# Nanobody recognition of a helical, mixed-charge surface on a bacterial serine/threonine phosphatase

## The surface and the starting design

The target was a protein serine/threonine phosphatase from Gammaproteobacteria, possibly represented by a single domain. The site considered here is built mostly from helices, and it poses a mixed chemical problem. Acidic, basic and neutral polar side chains lie close to exposed aromatic and aliphatic ones, so a binder must bury greasy surface without leaving charges badly matched.

Target sequence: MRYLSSGFTHRGGTRNHNEDAYLDVGDRGIWVVADGMGGYQAGDVASQLICDTVDSEIRKKDSGKFSVNDLESALLLSNQKIRDYGIRFLDDQTVGSTVVALMMQGRQFHLFWVGDSRCYLAREGRIRQLSKDHSQVAEMVEQGLLDEAEAESHPLSHVITRAVGVDDELRPDYLSGEVKEGDIFLICSDGISKEFNQEELNAFLSVGELEDAGRAIMHSALVKKSKDNITCILVKAELDCYAGFSGENGDDVTIPIYSR

The binder was a nanobody of 124 residues, which met this surface with all three of its variable loops, CDR1, CDR2 and CDR3.

Starting nanobody sequence: QVQLVESGGGLVQPGGSLRLSCAASGFTFGNYIMGWFRQDPGKEREFVAALDWRYGNTAYADSVKGRFTISRDNAKNTLYLQMNNPKPEDTAVYYCARLYLGSVDYYPNPDDYWGQGTQVTVSS

A model of the two together, with the target as the first chain:
């Protein structure tokens, strides 16, 4: 199994500053999206610290030796570094960021998240959200106090309940599962999920190559003049061992996309 | 090869000034937090000042706030510590440090890169 990826970020249609960050270490099967928050440049410090910490911890280890536990530890370390930064550089101002971190280990995916950035899985023509938002409206929906259809437009839709860098102890939520050939993972900040419902996202992911899908998502968000920073990473699972077979019985042959 | 070379140390009188330099080679400062630390014989190394090269944010130990200024020259790849109105208690060996890439850590750790130090002596 090999994984193709394409990452995109933009300040959005109305913002002059981008507090989102992403990390694409596709050759190690690791991807991160972080949505920073705080006044001035504090949010981009926080989101960048997450990505930089994860990248640095990956590079301390030889290929294949960075574990799922190492990824969790890197996220916990980033929490401490963001808090220390706030204390030392920002006069103890609270700064924070969401995170969604996806790791592939063979045919298994491993997902950690904090906040309301999301991971979706598109499989066999259907899309579903793998992560569960740490937001006030998500808690209200779970408790039956709010209809899911009303959550995105609710006055509290911007209020998250957990963030990296806010509390002394960070406990990321975690999910793992099997990866199937043709799976597409979409990791995004809320600037994407607020602009598009799951049906619209599924439609983007159904068309053409991965890069074209990502560009279409980003362009459509800009045309809509999104109010938030917009960031996404697309990851597609492919069988890489099939390159040696001819297409003579091609009805059941998976043709791998060559790496560029 | 990464190198950090401190210079500008020496003897200074109380109320005077001294400027320390840290010339870096083998890397570009752009994504690093750089710092100054100091140590007296028989004491623990202590934080003095730090600068986030990317965002320009600075931090200072309480004991030096208002007297010391950390700054940079991107063209020379050099970090500075301007020491105004030094006191006898500022006498120490001063070390330039590069905090580990992707790391915001004001504590000494194994991944930090250190210079050899420069002696500052404030006469009484």
């Amino acid at each position: 199994m090999r994984y193709l990826s394409s990452g995109f970020t933009h300040r959005g249609g109305t913002r002059n500053h981008n507090e989102d960050a992403y990390l694409d270490v596709g050759d190690r099967g690791i991807w991160v999206v972080a949505d920073g928050m705080g006044g001035y440049q504090a949010g981009d410090v926080a989101s960048q610290l997450i990505c930089d910490t994860v990248d640095s911890e990956i590079r301390k280890k030889d290929s294949g030796k960075f574990s799922v536990n190492d990824l969790e530890s890197a996220l916990l370390l980033s929490n401490q570094k963001i808090r220390d930064y706030g204390i030392r550089f920002l006069d103890d101002q609270t700064v924070g960021s969401t995170v969604v971190a996806l790791m592939m280990q063979g045919r298994q995916f491993h997902l950690f998240w904090v906040g309301d950035s999301r991971c979706y899985l598109a499989r066999e023509g259907r899309i579903r959200q793998l992560s569960k938002d740490h937001s006030q409206v998500a808690e209200m929906v779970e408790q039956g106090l709010l209809d899911e259809a009303e959550a995105e437009s609710h006055p509290l839709s911007h209020v998250i309940t957990r963030a990296v860098g806010v509390d002394d102890e960070l406990r990321p939520d975690y999910l793992s599962g099997e990866v199937k050939e043709g799976d597409i993972f979409l990791i995004c900040s809320d600037g994407i999920s607020k602009e598009f419902n799951q049906e619209e996202l599924n439609a983007f992911l159904s068309v053409g190559e991965l890069e074209d899908a990502g560009r279409a998502i980003m362009h459509s968000a800009l045309v809509k003049k999104s109010k938030d920073n917009i960031t996404c990473i697309l990851v597609k699972a492919e069988l890489d061992c099939y390159a040696g077979f001819s297409g003579e019985n091609g009805d059941d042959v998976t043709i791998p996309i060559y790496s560029r | 090869q990464v190198q950090l070379v401190e210079s500008g140390g020496g003897l200074v009188q109380p109320g005077g000034s001294l400027r320390l330099s840290c010339a870096a080679s083998g890397f570009t400062f752009g994504n690093y937090i750089m710092g100054w630390f100091r140590q007296d014989p028989g004491k623990e190394r202590e934080f003095v000042a730090a600068l986030d090269w990317r965002y320009g944010n600075t931090a200072y130990a309480d004991s030096v706030k208002g007297r010391f200024t950390i700054s940079r020259d991107n063209a020379k790849n050099t970090l500075y510590l301007q020491m105004n109105n030094p006191k006898p208690e500022d006498t120490a060996v001063y070390y330039c440090a590069r905090l580990y890439l992707g790391s915001v850590d004001y504590y000494p750790n194994p991944d930090d890169y250190w210079g050899q130090g420069t002696q500052v002596t404030v006469s009484s």

Residues are numbered sequentially along each chain, not by an antibody scheme. The structures were modelled, and whether each change helped or hurt binding was likewise computed, with no measurement to confirm it. Each variant was built from the best design so far, which at the outset was the starting nanobody.

## The CDR3 tip and the floor of CDR2

The replacement p.Gly102Asp placed an acid in CDR3. As long as it was included, the binder was predicted to underperform the best design so far, which therefore stayed in place. Gly102 had made only marginal contact with target Leu49, Asp52, Thr53 and Lys81. Asp102 formed a salt bridge with target Lys60 and packed against target Lys81. These gains do not explain the loss; one possible cost is a new negative charge in a region that includes the target's own Asp52.

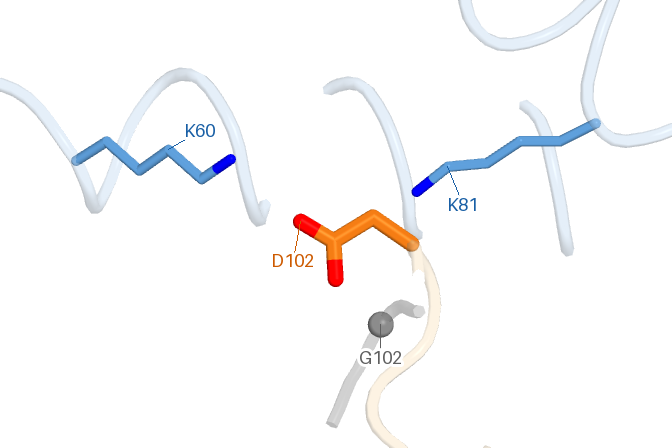
Close-up of p.Gly102Asp with target Lys60 and Lys81, the old side chain in gray, the new one in orange and the target's residues in blue; the old binder is laid onto the new pose. The close-ups each come from a single predicted structure, whose polar contacts are dashed; the text counts only contacts that most of the models share.

Two CDR2 replacements came next, p.Leu51Tyr and p.Tyr55Ser. With both, the binder was expected to bind far less tightly, and neither was kept. Leu51 had made slight contact with target Phe89, while Tyr55 had packed against target Asp44 and Val45. The model could not place the variant reliably, so its new contacts are unknown. Serine lacks the aromatic surface of tyrosine, which may have contributed, but the pair cannot be separated.

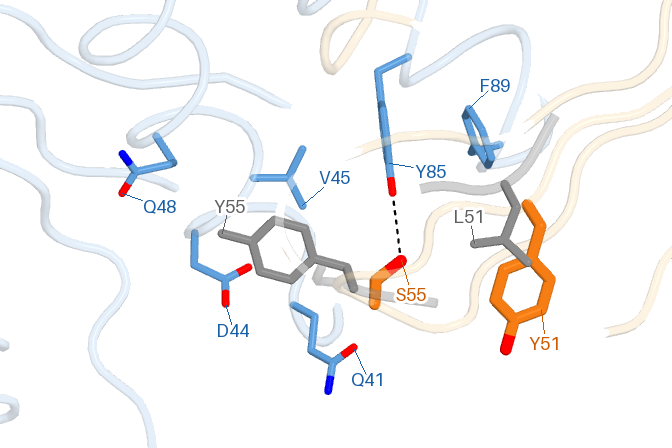
Close-up of p.Tyr55Ser and p.Leu51Tyr with target Gln41, Asp44, Val45, Gln48, Tyr85 and Phe89.

A further variant combined p.Asp52Ser in CDR2 with p.Gly102Asp in CDR3. For this variant, binding to the target was predicted to deteriorate greatly, and the starting design remained the reference. Binder Asp52 had hydrogen-bonded to target Tyr85 and packed against it. No dependable pose emerged for the variant. Since p.Gly102Asp alone had a milder predicted penalty, losing the acid at position 52 probably added to the harm.

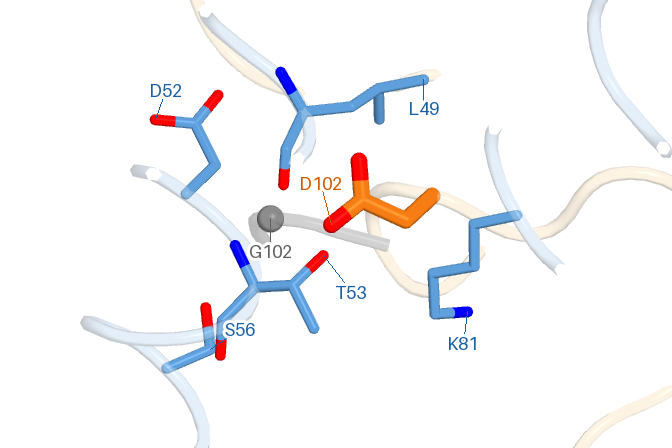
Close-up of p.Gly102Asp with target Leu49, Asp52, Thr53, Ser56 and Lys81, the variant being laid onto the earlier design's pose.

The replacements p.Ala50Asp in CDR2 and p.Leu101Val in CDR3 were then made together. Within the binder, they were predicted to decrease affinity for the target sharply, so both were dropped. Ala50 had packed against target Phe89, and Leu101 had only grazed target Asp52 and Ser56. The variant's own contacts could not be modelled with confidence. A charged side chain facing an aromatic ring is a plausible cause, though the valine cannot be excluded.

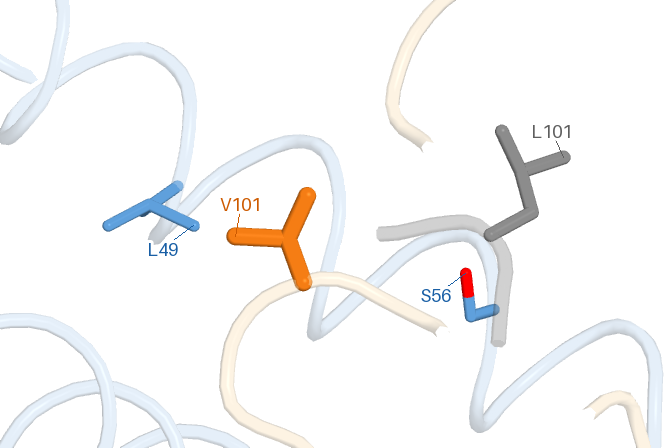
Close-up of p.Leu101Val with target Leu49 and Ser56, the variant being laid onto the earlier design's pose.

## The CDR3 flank and the aromatic patch

The CDR3 replacement p.Val104Ile was a small enlargement. As long as it was included, the binder was predicted to track the best design so far closely; it was not carried forward. Val104 had lightly touched target Leu49, Lys81, Asp84, Tyr85 and Phe89, whereas Ile104 packed more firmly against target Arg88 and Phe89. The two side chains are similarly greasy, which may be why the exchange mattered so little.

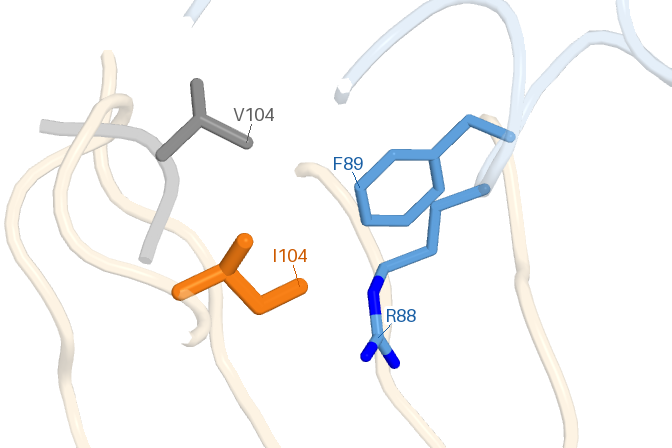
Close-up of p.Val104Ile with target Arg88 and Phe89, the old binder being laid onto the new pose.

Next to it in CDR3, p.Asp105Gln removed a negative charge. With this replacement, the binder was expected to bind far less tightly, and Asp105 was retained. Its only contact had been a slight one with target Lys81, and the variant gave no trustworthy pose. Loss of attraction to that lysine may have played a part, but so weak a contact does not account for so large an effect.

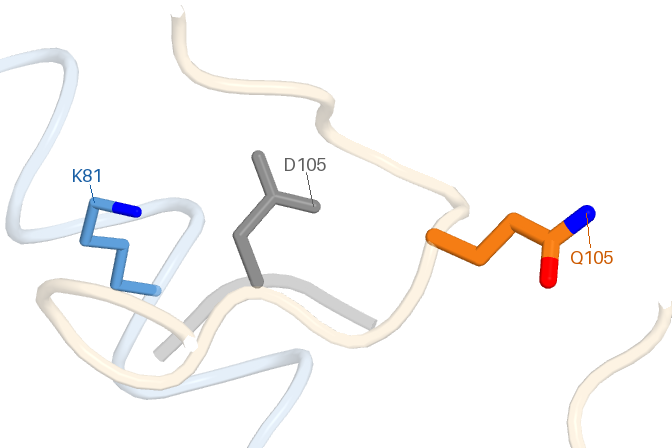
Close-up of p.Asp105Gln with target Lys81, the variant being laid onto the earlier design's pose.

In CDR2, p.Ala59Phe exchanged a small side chain for a large aromatic one. For this variant, binding to the target probably deteriorated severely, and the alanine stayed. Ala59 had packed against target Arg88 and Phe89. No reliable placement was obtained for Phe59. The likeliest reason is size: a contact already filled by alanine may have had no room for a phenyl ring.

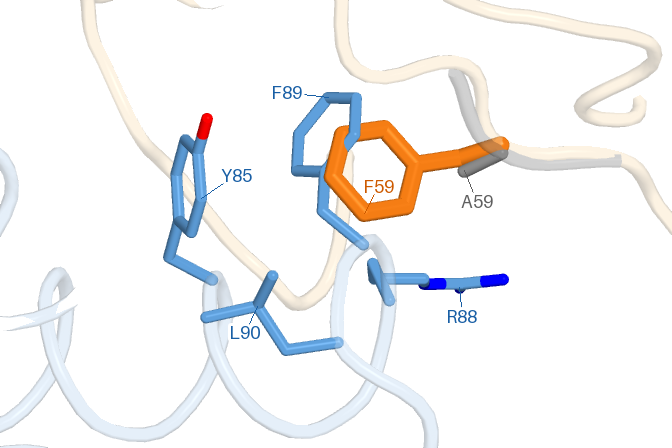
Close-up of p.Ala59Phe with target Tyr85, Arg88, Phe89 and Leu90, the variant being laid onto the earlier design's pose.

The CDR1 replacement p.Ile33Gln put an amide where there had been a hydrocarbon. Within the binder, it was predicted to decrease affinity for the target greatly, and it was set aside. Ile33 had packed against target Tyr85 and Phe89. The new contacts remained unresolved, but a polar side chain is probably a poor substitute for isoleucine against two aromatic residues.

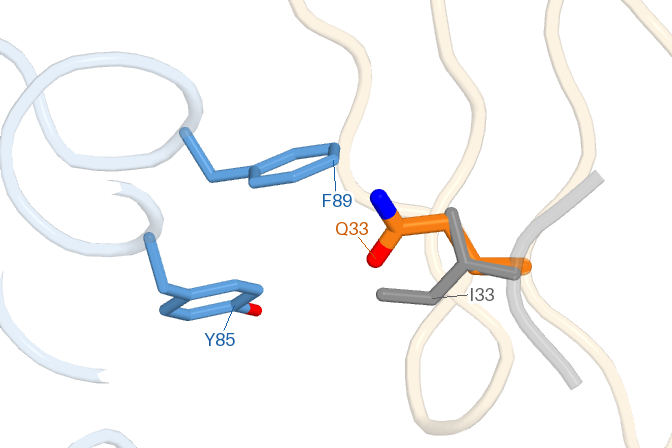
Close-up of p.Ile33Gln with target Tyr85 and Phe89.

## The CDR2 arm and the CDR3 apex

One variant paired p.Arg54Lys in CDR2 with p.Leu101Met in CDR3. As long as both were included, the binder was predicted to underperform the best design so far, and neither was adopted. Arg54 had packed against target Gln48, but Lys54 held no lasting contact with the target. Met101 gained packing against target Leu49 where Leu101 had only brushed target Asp52 and Ser56. The lost arginine contact may have outweighed that gain, although the two effects were not isolated.

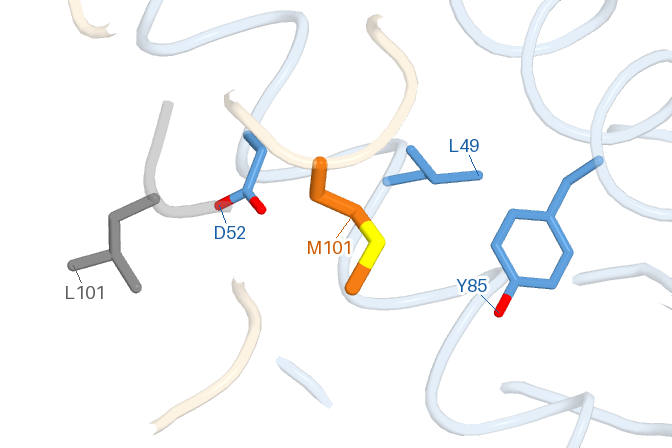
Close-up of p.Leu101Met with target Leu49, Asp52 and Tyr85, the old binder being laid onto the new pose.

Position 102 was revisited with p.Gly102Leu. With this replacement, the binder was expected to bind more tightly, and the variant became the best design so far. Leu102 packed against target Arg88 and Phe89, where glycine had offered only marginal contacts. Nearby, Tyr100 packed against target Leu77 and made a backbone hydrogen bond to target Lys81, and Leu101 packed against Lys81. Tyr106 lost its packing against target Arg88. The added greasy surface probably accounts for much of the benefit.

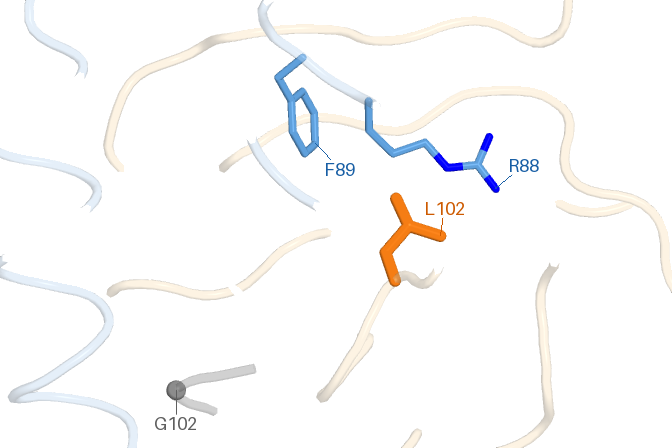
Close-up of p.Gly102Leu with target Arg88 and Phe89, the old binder being laid onto the new pose.

On this new background, p.Thr58Phe in CDR2 was combined with p.Val104His in CDR3. For the variant, binding to the target probably deteriorated, so the Leu102 design was retained. Phe58 made the same slight contact with target Phe89 as Thr58 had. Position 104 still packed against target Ile87 and kept its backbone hydrogen bond to target Arg88. Elsewhere, binder Asp111 now lay close to target Glu57, and repulsion between these like charges may explain the loss.

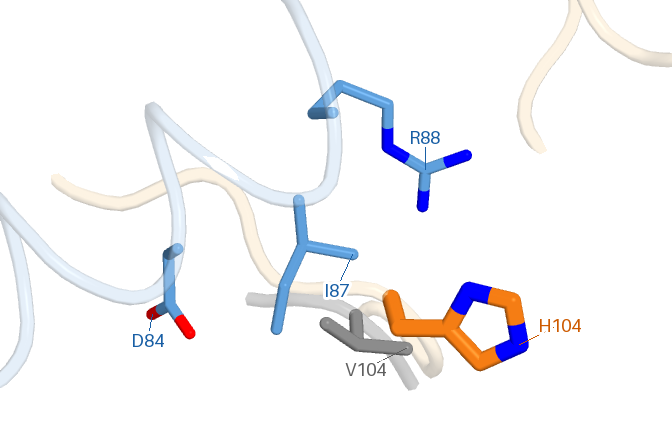
Close-up of p.Val104His with target Asp84, Ile87 and Arg88.

## The Lys60 contact and its surroundings

The replacements p.Ile33Met in CDR1 and p.Asp111Val in CDR3 were tested together. Within the binder, they were predicted to decrease affinity for the target greatly, and neither was kept. Ile33 had packed against target Tyr85 and Phe89, while Asp111 had formed a salt bridge with target Lys60. The variant's pose was too uncertain to interpret. Valine cannot form that salt bridge, a probable cost, but the methionine's share is unknown.

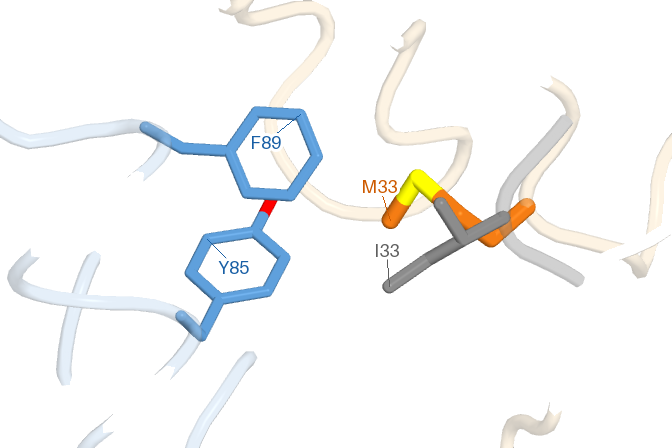
Close-up of p.Ile33Met with target Tyr85 and Phe89, the variant being laid onto the earlier design's pose.

A single replacement, p.Asp111Gln, then addressed the same CDR3 position. As long as it was included, the binder was predicted to underperform the best design so far, which was left unaltered. Gln111 hydrogen-bonded to target Lys60 in place of the salt bridge. Tyr100 gained its own hydrogen bond to Lys60 but lost packing against target Lys81. The loss of a full negative charge facing a lysine is the simplest explanation.

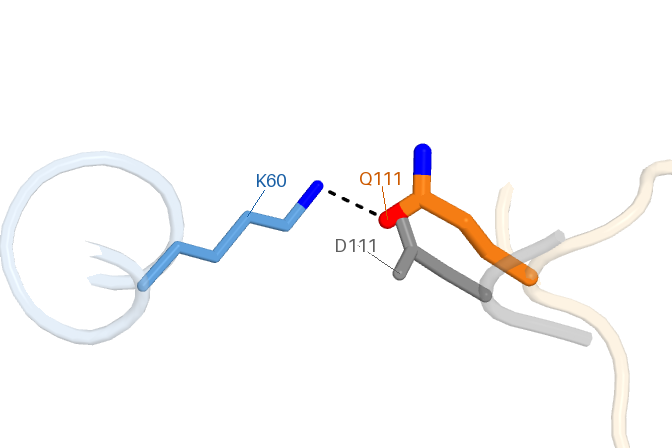
Close-up of p.Asp111Gln with target Lys60.

Two CDR3 replacements followed, p.Tyr106His and p.Asp111Leu. With both, the binder was expected to bind far less tightly, and the Leu102 design again stood. Tyr106 had made only light contact with target Arg88, whereas Asp111 had held its salt bridge with target Lys60. No credible pose was available for the variant. Leucine offers nothing to pair with the lysine's charge, which may be the larger part of the loss, though the histidine was not tested alone.

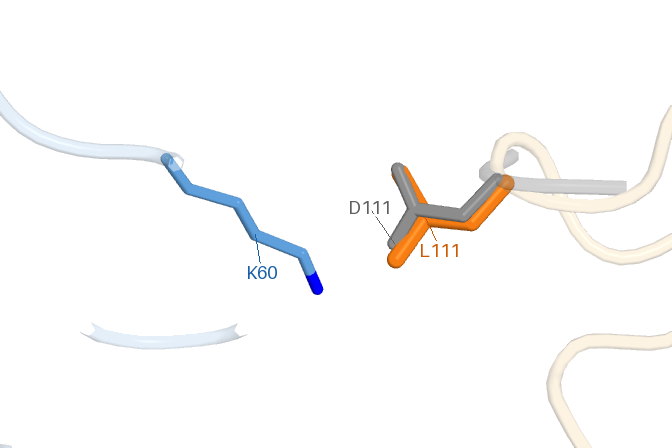
Close-up of p.Asp111Leu with target Lys60.

## The CDR2 rim and its neighbors

The CDR2 replacement p.Arg54Asp reversed a charge. For this variant, binding to the target probably deteriorated severely, and Arg54 was kept. The arginine had packed against target Gln48 and formed a salt bridge with target Asp52. The new side chain could not be placed with confidence, but an acid here would be expected to repel Asp52 rather than attract it.

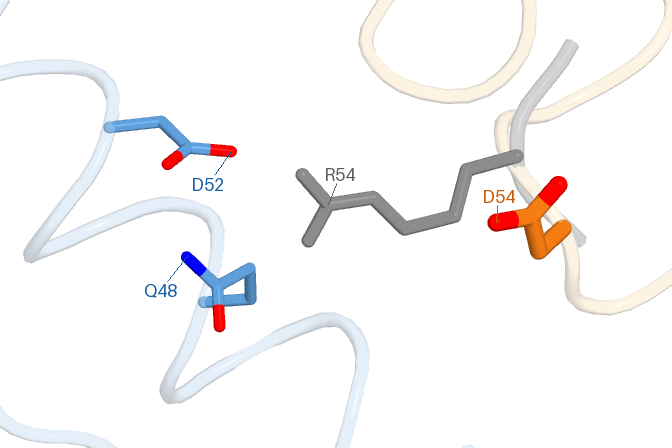
Close-up of p.Arg54Asp with target Gln48 and Asp52.

Also in CDR2, p.Asn57Ser shortened a polar side chain. Within the binder, it was predicted to decrease affinity for the target greatly, so the asparagine remained. Asn57 had hydrogen-bonded to target Tyr85 and packed against target Phe89. The variant's contacts were not resolved. Serine is still polar but smaller, so it may not have been able to serve both neighbors.

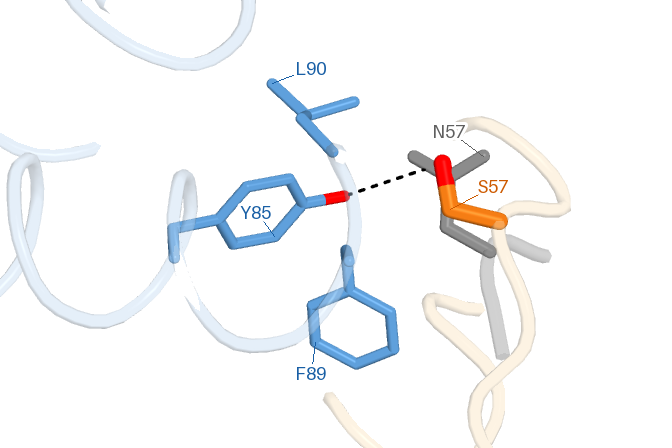
Close-up of p.Asn57Ser with target Tyr85, Phe89 and Leu90.

Another variant joined p.Tyr55Phe in CDR2 to p.Leu101Trp in CDR3. As long as both were included, the binder was predicted to outbind the best design so far by a wide margin, and it took over that role. Tyr55 had packed against target Asp44 and Val45, with a side-chain hydrogen bond to the backbone of Asp44. Phe55 gave up that bond but kept the packing and extended it to target Gln48. Leu101 had packed against target Gln80 and Lys81; Trp101 also covered target Leu77 and Asp84 and hydrogen-bonded to Asp84. Tyr100 gained packing against target Ser56, and Val104 against target Asp84. The broader aromatic surface of tryptophan is a likely contributor, but the pair was not separated.

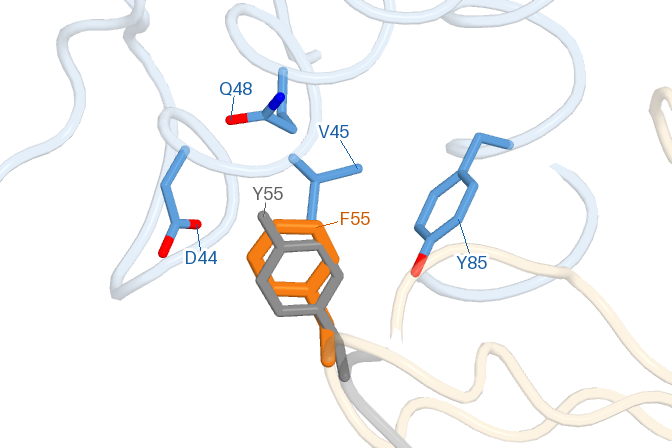
Close-up of p.Tyr55Phe with target Asp44, Val45, Gln48 and Tyr85.

## What this surface wants from a binder

The best design overall was this last variant, carrying p.Tyr55Phe, p.Leu101Trp and p.Gly102Leu. It was predicted to bind far better than the starting nanobody, with moderate confidence in its modelled interface.

Final nanobody sequence: QVQLVESGGGLVQPGGSLRLSCAASGFTFGNYIMGWFRQDPGKEREFVAALDWRFGNTAYADSVKGRFTISRDNAKNTLYLQMNNPKPEDTAVYYCARLYWLSVDYYPNPDDYWGQGTQVTVSS

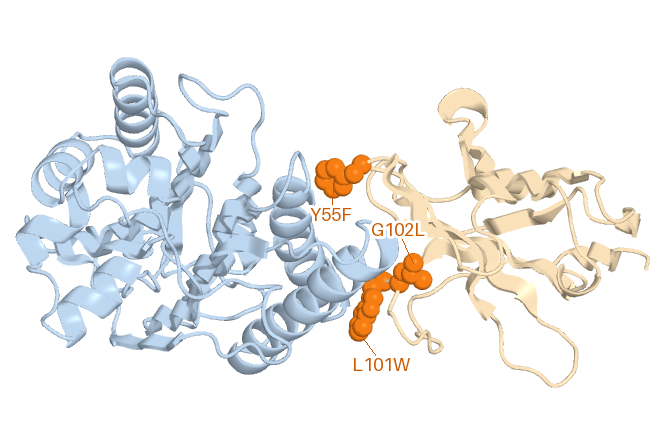
The whole final complex, with the target in pale blue, the binder in pale orange and the side chains that differ from the start shown as orange spheres.

The predictions favor a greasy, closely fitted center around target Tyr85 and Phe89. Position 33 appears to need a hydrocarbon side chain, since glutamine was strongly disfavored; methionine remains unresolved because it was tested only alongside the loss of Asp111. Position 59 favors something small, and Asn57 appears hard to shorten. Ala50 and binder Asp52 also seem worth keeping, though their replacements were tested only in pairs.

Around that center, the predictions favor matched charge. An acid at position 111 suits target Lys60: glutamine alone was worse, and both hydrophobic replacements fared far worse in combination. Arg54 suits target Gln48 and Asp52, and an acid there should be avoided. Asp105 also appears important, for reasons its contacts do not show.

The CDR3 apex is where added bulk paid off in the predictions. Leucine at position 102 was favored over glycine, while aspartate was not. Tryptophan at 101 and phenylalanine at 55 were strongly favored together, with their separate contributions unknown. Position 104 tolerated isoleucine in place of valine; histidine there was tested only in a pair that did worse. Overall, the predictions favor broad hydrophobic and aromatic cover at the apex, small or precisely sized side chains over the aromatic patch, and charges placed only opposite their complements.